# Side-chain chemistry at an antibody interface with a YdhG-like protein

The site on this YdhG-like domain-containing protein from Erysipelotrichales posed a mixed chemical problem. Helices bearing lysines and hydrophobic side chains lay beside an acidic loop, so an antibody Fv had to accommodate both signs of charge and nonpolar surface within one footprint. All structures and binding outcomes here were computed predictions, not experimental measurements.

Target sequence: MWQCPKCKRVFKRKNQSHYCGEKPTTIDEYIARQEKEIQPLLIELKDIINKAIPEAKATIAWGMPTWKNNDNIIHFAVNKNDISLYPGKEAVLFFHDHLSDYKVHNGVIKILFTQPLSEKLITKIAKWCYLQDINQE

Starting Fv: VH: EVQLVQSGAEVKKPGSSVKVSCKASGYLTIVDMISWVRQAPGQGLEWMGEIDPSDGITYYAQKFQGRVTITADESTSTAYMELSSLRSEDTAVYYCARENGFLLAFDYWGQGTLVTVSS VL: NFMLTQPHSVSESPGKTVTISCTRSSGNIKSSSVQWYQQRPGSAPTTVIYRNSNRFSGVPDRFSGSIDSSSNSASLTISGLKTEDEADYYCQSEDNSTDEVVFGGGTKLTVL

Residues were numbered sequentially along each chain. Binder residues are marked heavy or light, and unmarked residues belong to the target. Each variant was made from the best design so far and compared with it, and its edits were carried forward only where stated.

## 1. Heavy S54R/light S32E/light E94M

The calculation strongly disfavored heavy S54R/light S32E/light E94M. Originally, heavy S54 hydrogen-bonded to K127, light S32 hydrogen-bonded to H98, and light E94 formed salt bridges with K120 and K124. The variant could not be placed reliably. Adding a cation and removing an anion near lysines plausibly hurt, although no edit was isolated.

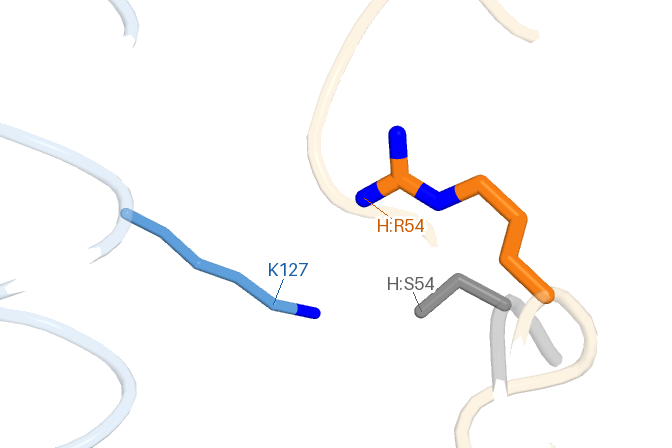
Heavy S54R near target K127, with the variant laid onto the earlier pose (old side chain gray, new orange, target residues blue). Dashes in these pictures mark polar contacts in a single prediction; some don't hold up in repeat predictions, and the text doesn't count them.

## 2. Light S32T/N96Q

Light S32T/N96Q was expected to enhance affinity and became the best design so far. Light T32 packed against H98 in place of the serine's hydrogen bond. Light N96 had only grazed the target, whereas the longer glutamine hydrogen-bonded to the H98 backbone. Either the added methyl group or the added reach may have helped.

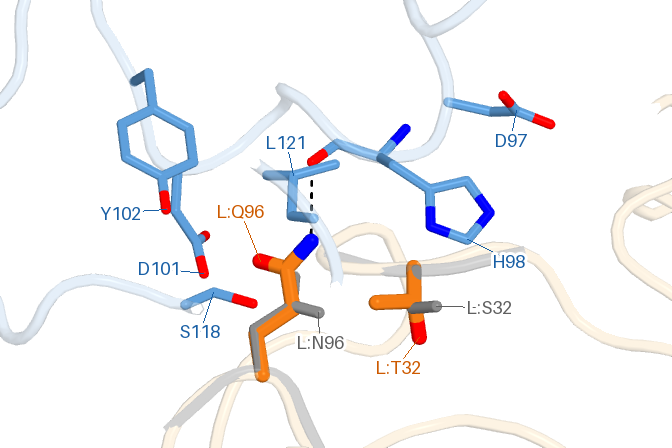
Light S32T/N96Q around target D97, H98 and S118.

## 3. Heavy F102L/light E94D/light Q96N

Heavy F102L/light E94D/light Q96N was favored by the calculation and carried forward. The leucine largely gave up the phenylalanine's packing against W128 and L131, while nearby heavy L104 gained contact with F94. Light D94 kept the K124 salt bridge but left K120, and the restored light N96 rested against S118 instead of bonding to H98. Heavy I30 and heavy S54 lost their hydrogen bonds to K127. With so much surrendered, the contacts did not readily explain the gain.

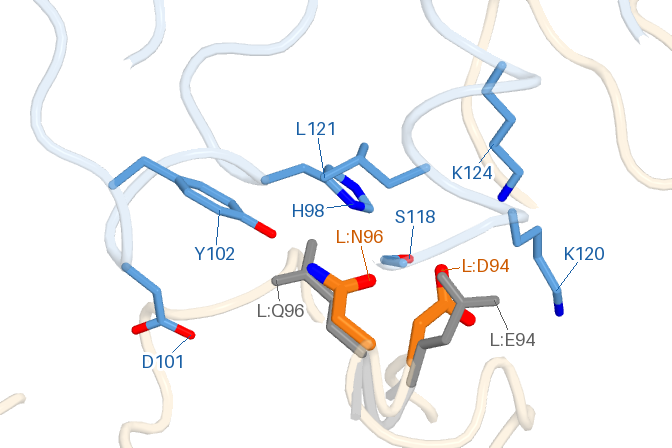
Light E94D/Q96N near target H98, S118, K120 and K124.

## 4. Heavy L104T/light S33G

A large reduction in affinity was predicted for heavy L104T/light S33G. Heavy L104 had lain against F94 and F95, while light S33 had packed against and hydrogen-bonded with D97 and H98. No dependable binding mode emerged, perhaps because the aromatic patch and the loop lost their partners together.

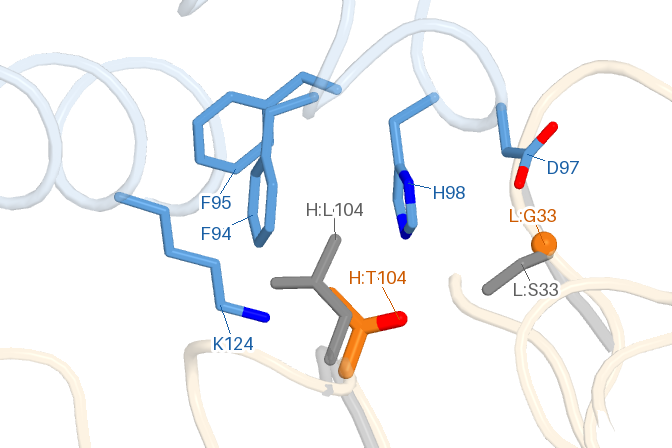
Heavy L104T/light S33G beside target F94, F95, D97 and H98.

## 5. Heavy L102G

Heavy L102G left predicted affinity essentially unchanged, and leucine was retained. The leucine had only brushed F94, W128 and L131, and glycine just brushed F94. Heavy V31 gained packing against W128, while light D99 lost packing against S118. The leucine side chain apparently contributed little.

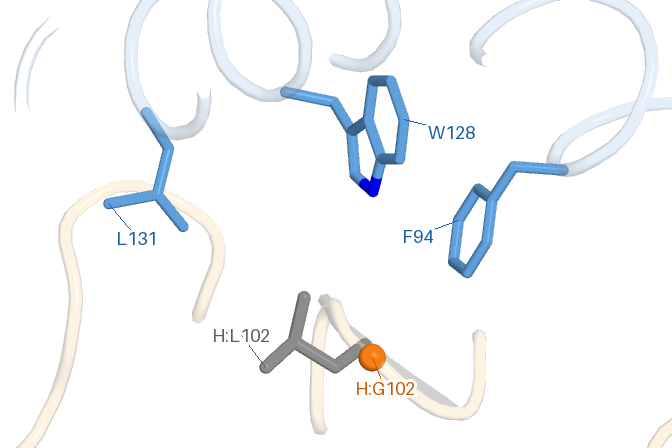
Heavy L102G near target F94, W128 and L131.

## 6. Heavy L102F/light R51F

Heavy L102F/light R51F was heavily disfavored by the calculation. Light R51 had formed a salt bridge with D97 and a hydrogen bond to the F94 backbone, neither of which a phenyl ring can supply. The variant's position was uncertain, and harm from enlarging the loosely engaged heavy L102 could not be excluded.

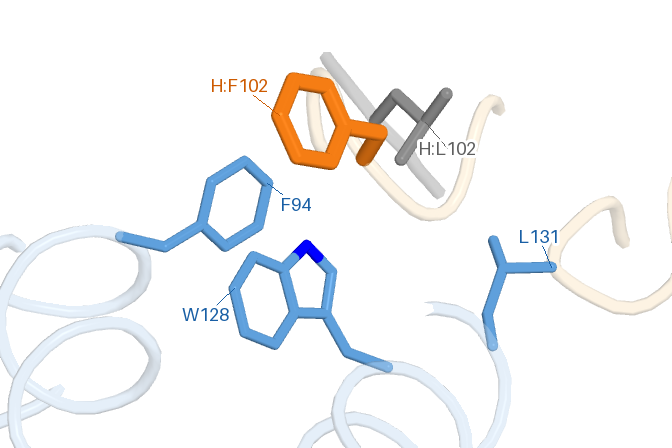
Heavy L102F near target F94, W128 and L131, with the variant laid onto the earlier pose.

## 7. Light R51K/D99Y

Light R51K/D99Y was expected to reduce affinity sharply. Light D99 had hydrogen-bonded to S118 and the backbone of E119 and K120, at the start of a helix, where a small carboxylate is well suited. Tyrosine probably fitted poorly there, and lysine may not have reproduced the bonds from light R51 to F94 and D97. No trustworthy complex was available to separate these effects.

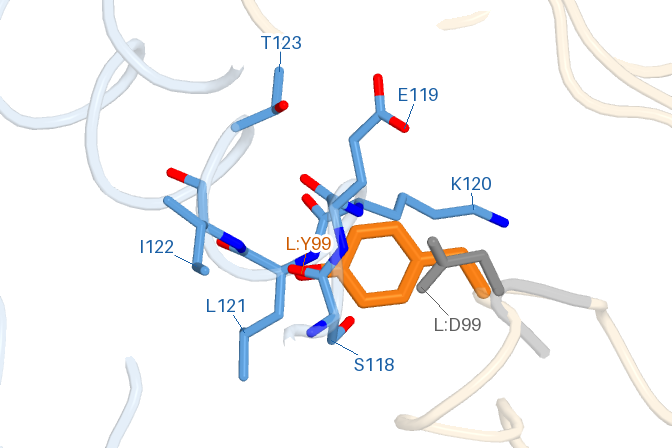
Light D99Y near target S118, E119 and K120, with the variant superimposed on the earlier pose.

## 8. Heavy Y59E/light N96L

The calculation strongly disfavored heavy Y59E/light N96L. Heavy Y59 had packed against E119 and K120, whereas glutamate brought a like charge near E119, a likely penalty. Light L96 kept the S118 contact and added L121. Losses elsewhere included the salt bridge from heavy D55 to K127 and the hydrogen bond from light S33 to H98.

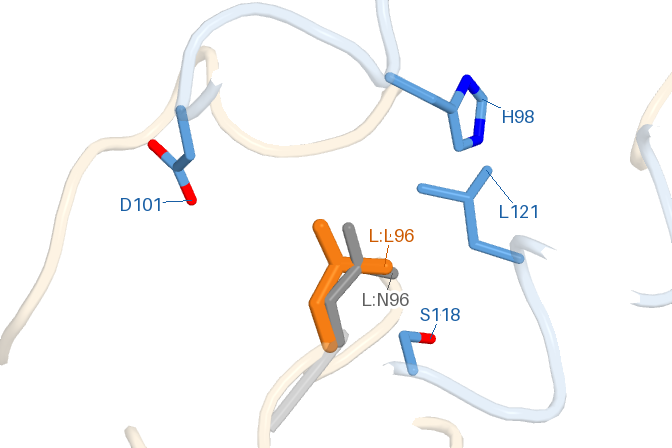
Light N96L among target H98, D101, S118 and L121.

## 9. Heavy V31E/light D94E

Predicted affinity fell steeply with heavy V31E/light D94E. Heavy V31 had packed against K127 and L131, and light D94 had paired with K124, but the variant found no convincing orientation. Glutamate at light 94 had supported a complex earlier, so suspicion fell mainly on the new charge beside nonpolar L131.

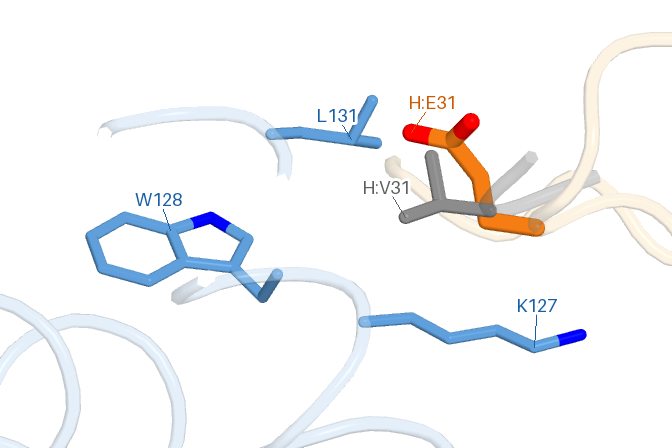
Heavy V31E near target K127, W128 and L131.

## 10. Heavy L102F/light N96K

Heavy L102F/light N96K was expected to reduce affinity greatly. Heavy F102 packed against L131, and light K96 added a salt bridge to D101 and a hydrogen bond to the H98 backbone. Hydrogen bonds to K127 also returned. However, heavy L104 left F94 and light D94 lost its salt bridge with K124, which may have outweighed the gains.

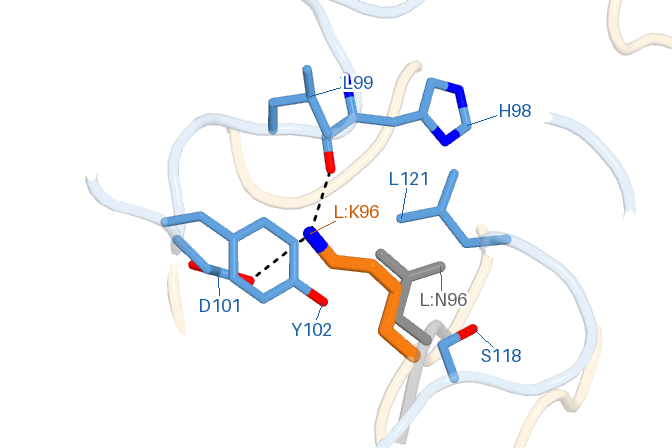
Light N96K near target H98, D101 and S118.

## 11. Light S33M

Light S33M alone was strongly disfavored by the calculation. Serine had sat close against the loop, bonding to H98 and sharing a backbone hydrogen bond with D97. Methionine, larger and without a hydroxyl, probably prevented that approach, and the complex could no longer be modelled with confidence.

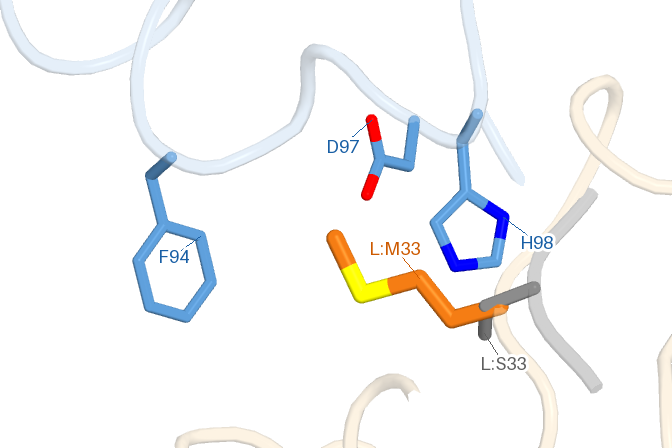
Light S33M beside target F94, D97 and H98.

## 12. Light K30L

The calculation was indifferent to light K30L, so lysine stayed. Both residues hydrogen-bonded to S100 through their own backbone, which likely explained the tolerance. Light D99 lost its packing against S118 at no evident cost.

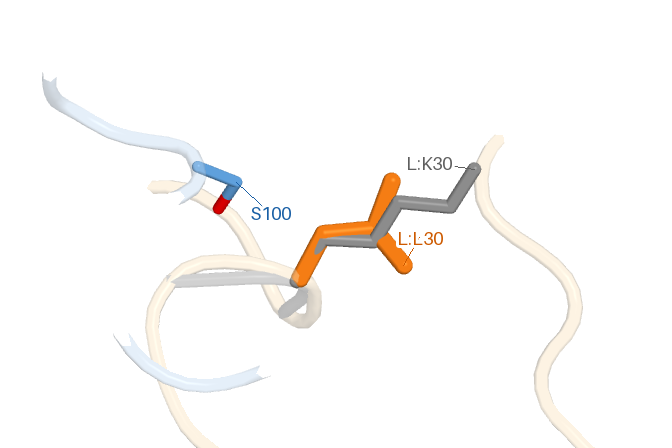
Light K30L next to target S100.

## 13. Heavy E99W

Heavy E99W was expected to reduce affinity. Tryptophan packed against K124 where glutamate had formed a salt bridge, and heavy E50 gained packing against K120. Nonpolar contact apparently did not replace charge pairing at K124.

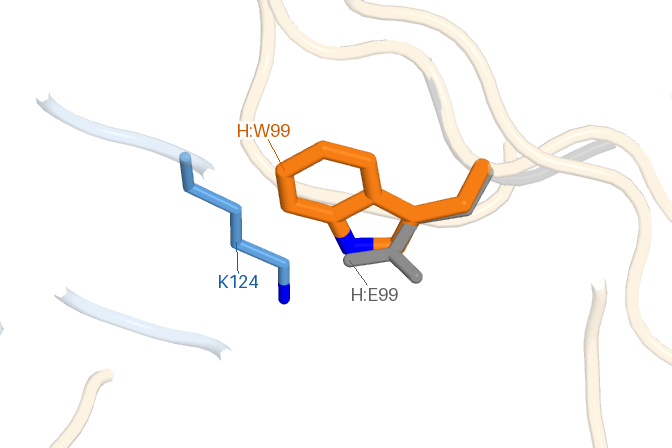
Heavy E99W next to target K124.

## 14. Heavy L102F/light T32S/light N96Q

The calculation disfavored heavy L102F/light T32S/light N96Q by a wide margin. Heavy F102 regained W128 and L131 and light Q96 bonded to the H98 backbone, but light S32 lost the threonine's packing against H98. As in variant 10, heavy L104 parted from F94 and light D94 from K124. This recurrence suggested, without proving, that heavy F102 disturbed those contacts.

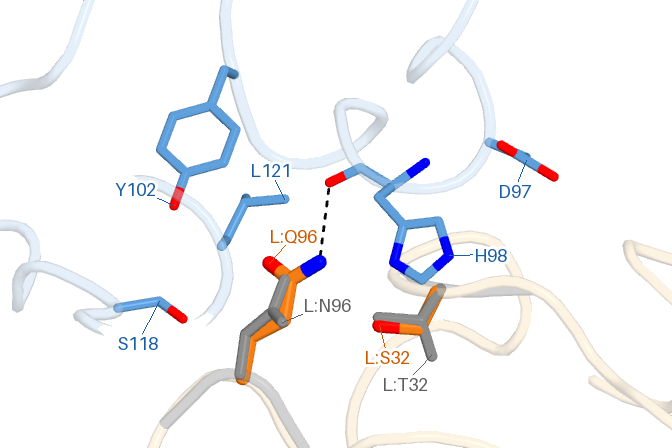
Light T32S/N96Q around target D97, H98 and S118.

## 15. Heavy E50W/I57D/Y59T

Much lower affinity was predicted for heavy E50W/I57D/Y59T. Heavy W50 exchanged the K120 salt bridge for packing, and heavy T59 lost the tyrosine's contacts with E119 and K120. Heavy D57 gained a salt bridge to K51 but lay near the like-charged E119. Heavy D55 also lost its pairing with K127, and the combined losses seemingly exceeded the gains.

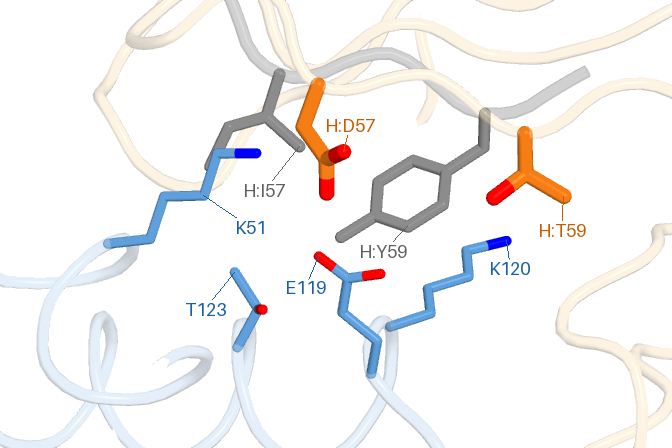
Heavy I57D/Y59T near target K51, E119, K120 and T123.

## 16. Light D99E

Light D99E was expected to reduce affinity markedly. Glutamate kept the hydrogen bonds to S118, E119 and K120, but neither it nor light N96 packed against S118. Farther away, D97 lost its salt bridge with light R51 and its packing with light S33. The extra methylene may have preserved the local bonds by displacing the light chain.

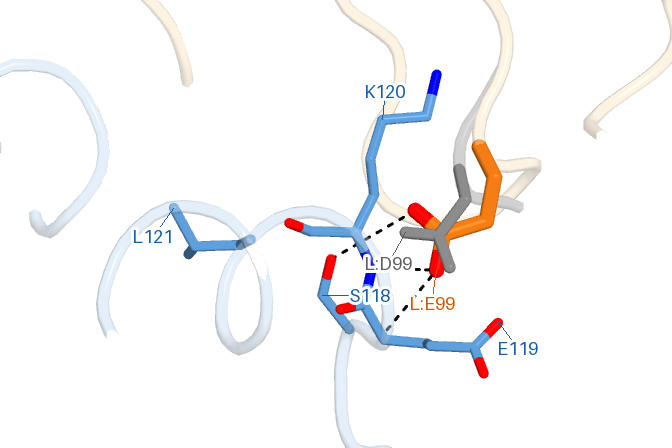
Light D99E beside target S118, E119, K120 and L121.

## 17. Heavy D52F

Heavy D52F was expected to enhance affinity and was kept. The aspartate's salt bridge with K127 gave way to ring packing against T123 and K127, while light D99 lost packing against S118. Because heavy D55 still paired with K127, the edit plausibly traded a redundant charge for cover over the lysine's aliphatic stem.

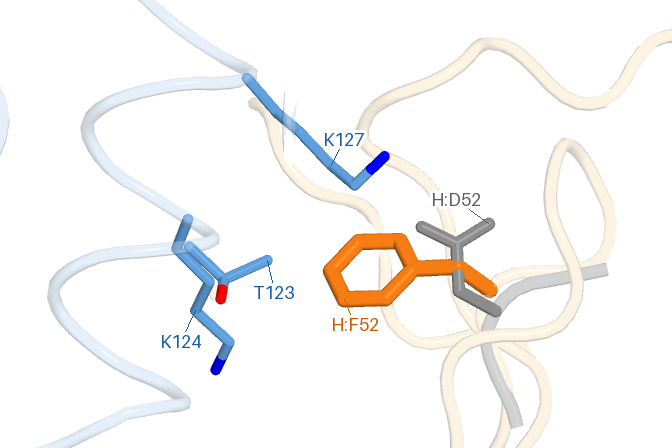
Heavy D52F near target T123, K124 and K127.

## The final design and the preferences of the site

Variant 17 was the best design overall, and the calculation favored it strongly over the start. It carried heavy D52F/F102L and light S32T/E94D.

Final Fv: VH: EVQLVQSGAEVKKPGSSVKVSCKASGYLTIVDMISWVRQAPGQGLEWMGEIFPSDGITYYAQKFQGRVTITADESTSTAYMELSSLRSEDTAVYYCARENGLLLAFDYWGQGTLVTVSS VL: NFMLTQPHSVSESPGKTVTISCTRSSGNIKSTSVQWYQQRPGSAPTTVIYRNSNRFSGVPDRFSGSIDSSSNSASLTISGLKTEDEADYYCQSDDNSTDEVVFGGGTKLTVL

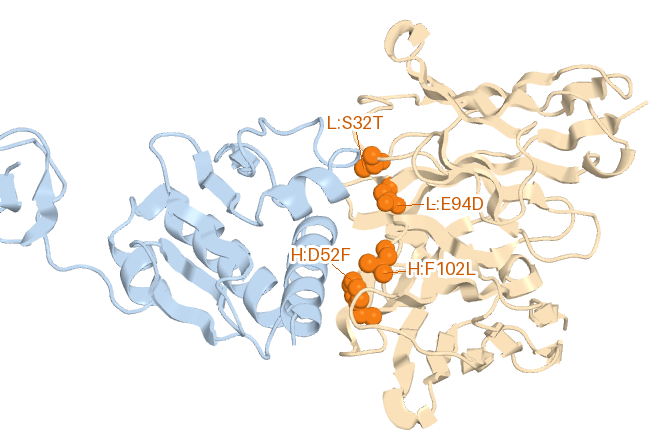
The final complex, with the target pale blue, the binder pale orange and side chains that differ from the start as orange spheres.

The predictions favored an acidic partner for each central lysine: heavy E50 for K120, heavy E99 for K124 and heavy D55 for K127. Around these pairs they favored nonpolar or aromatic packing, with heavy F52 against T123 and K127, heavy Y59 against E119 and K120, heavy I30 and heavy V31 against L131, and heavy L104 against F94 and F95.

In the light chain, they favored a close polar fit: a small serine at light 33 against the loop, arginine at light 51 for D97, and aspartate rather than glutamate at light 99 for the start of the helix. Single edits supported the preferences at heavy 52, heavy 99, light 33 and light 99, while the others rested on combined edits or modelled contacts alone.

Light 30 tolerated leucine and heavy 102 tolerated glycine, but every variant restoring heavy F102 was disfavored. The predictions also argued against bulk at light 33, the loss of the acid at heavy 99 and, less directly, new acids beside E119 or L131.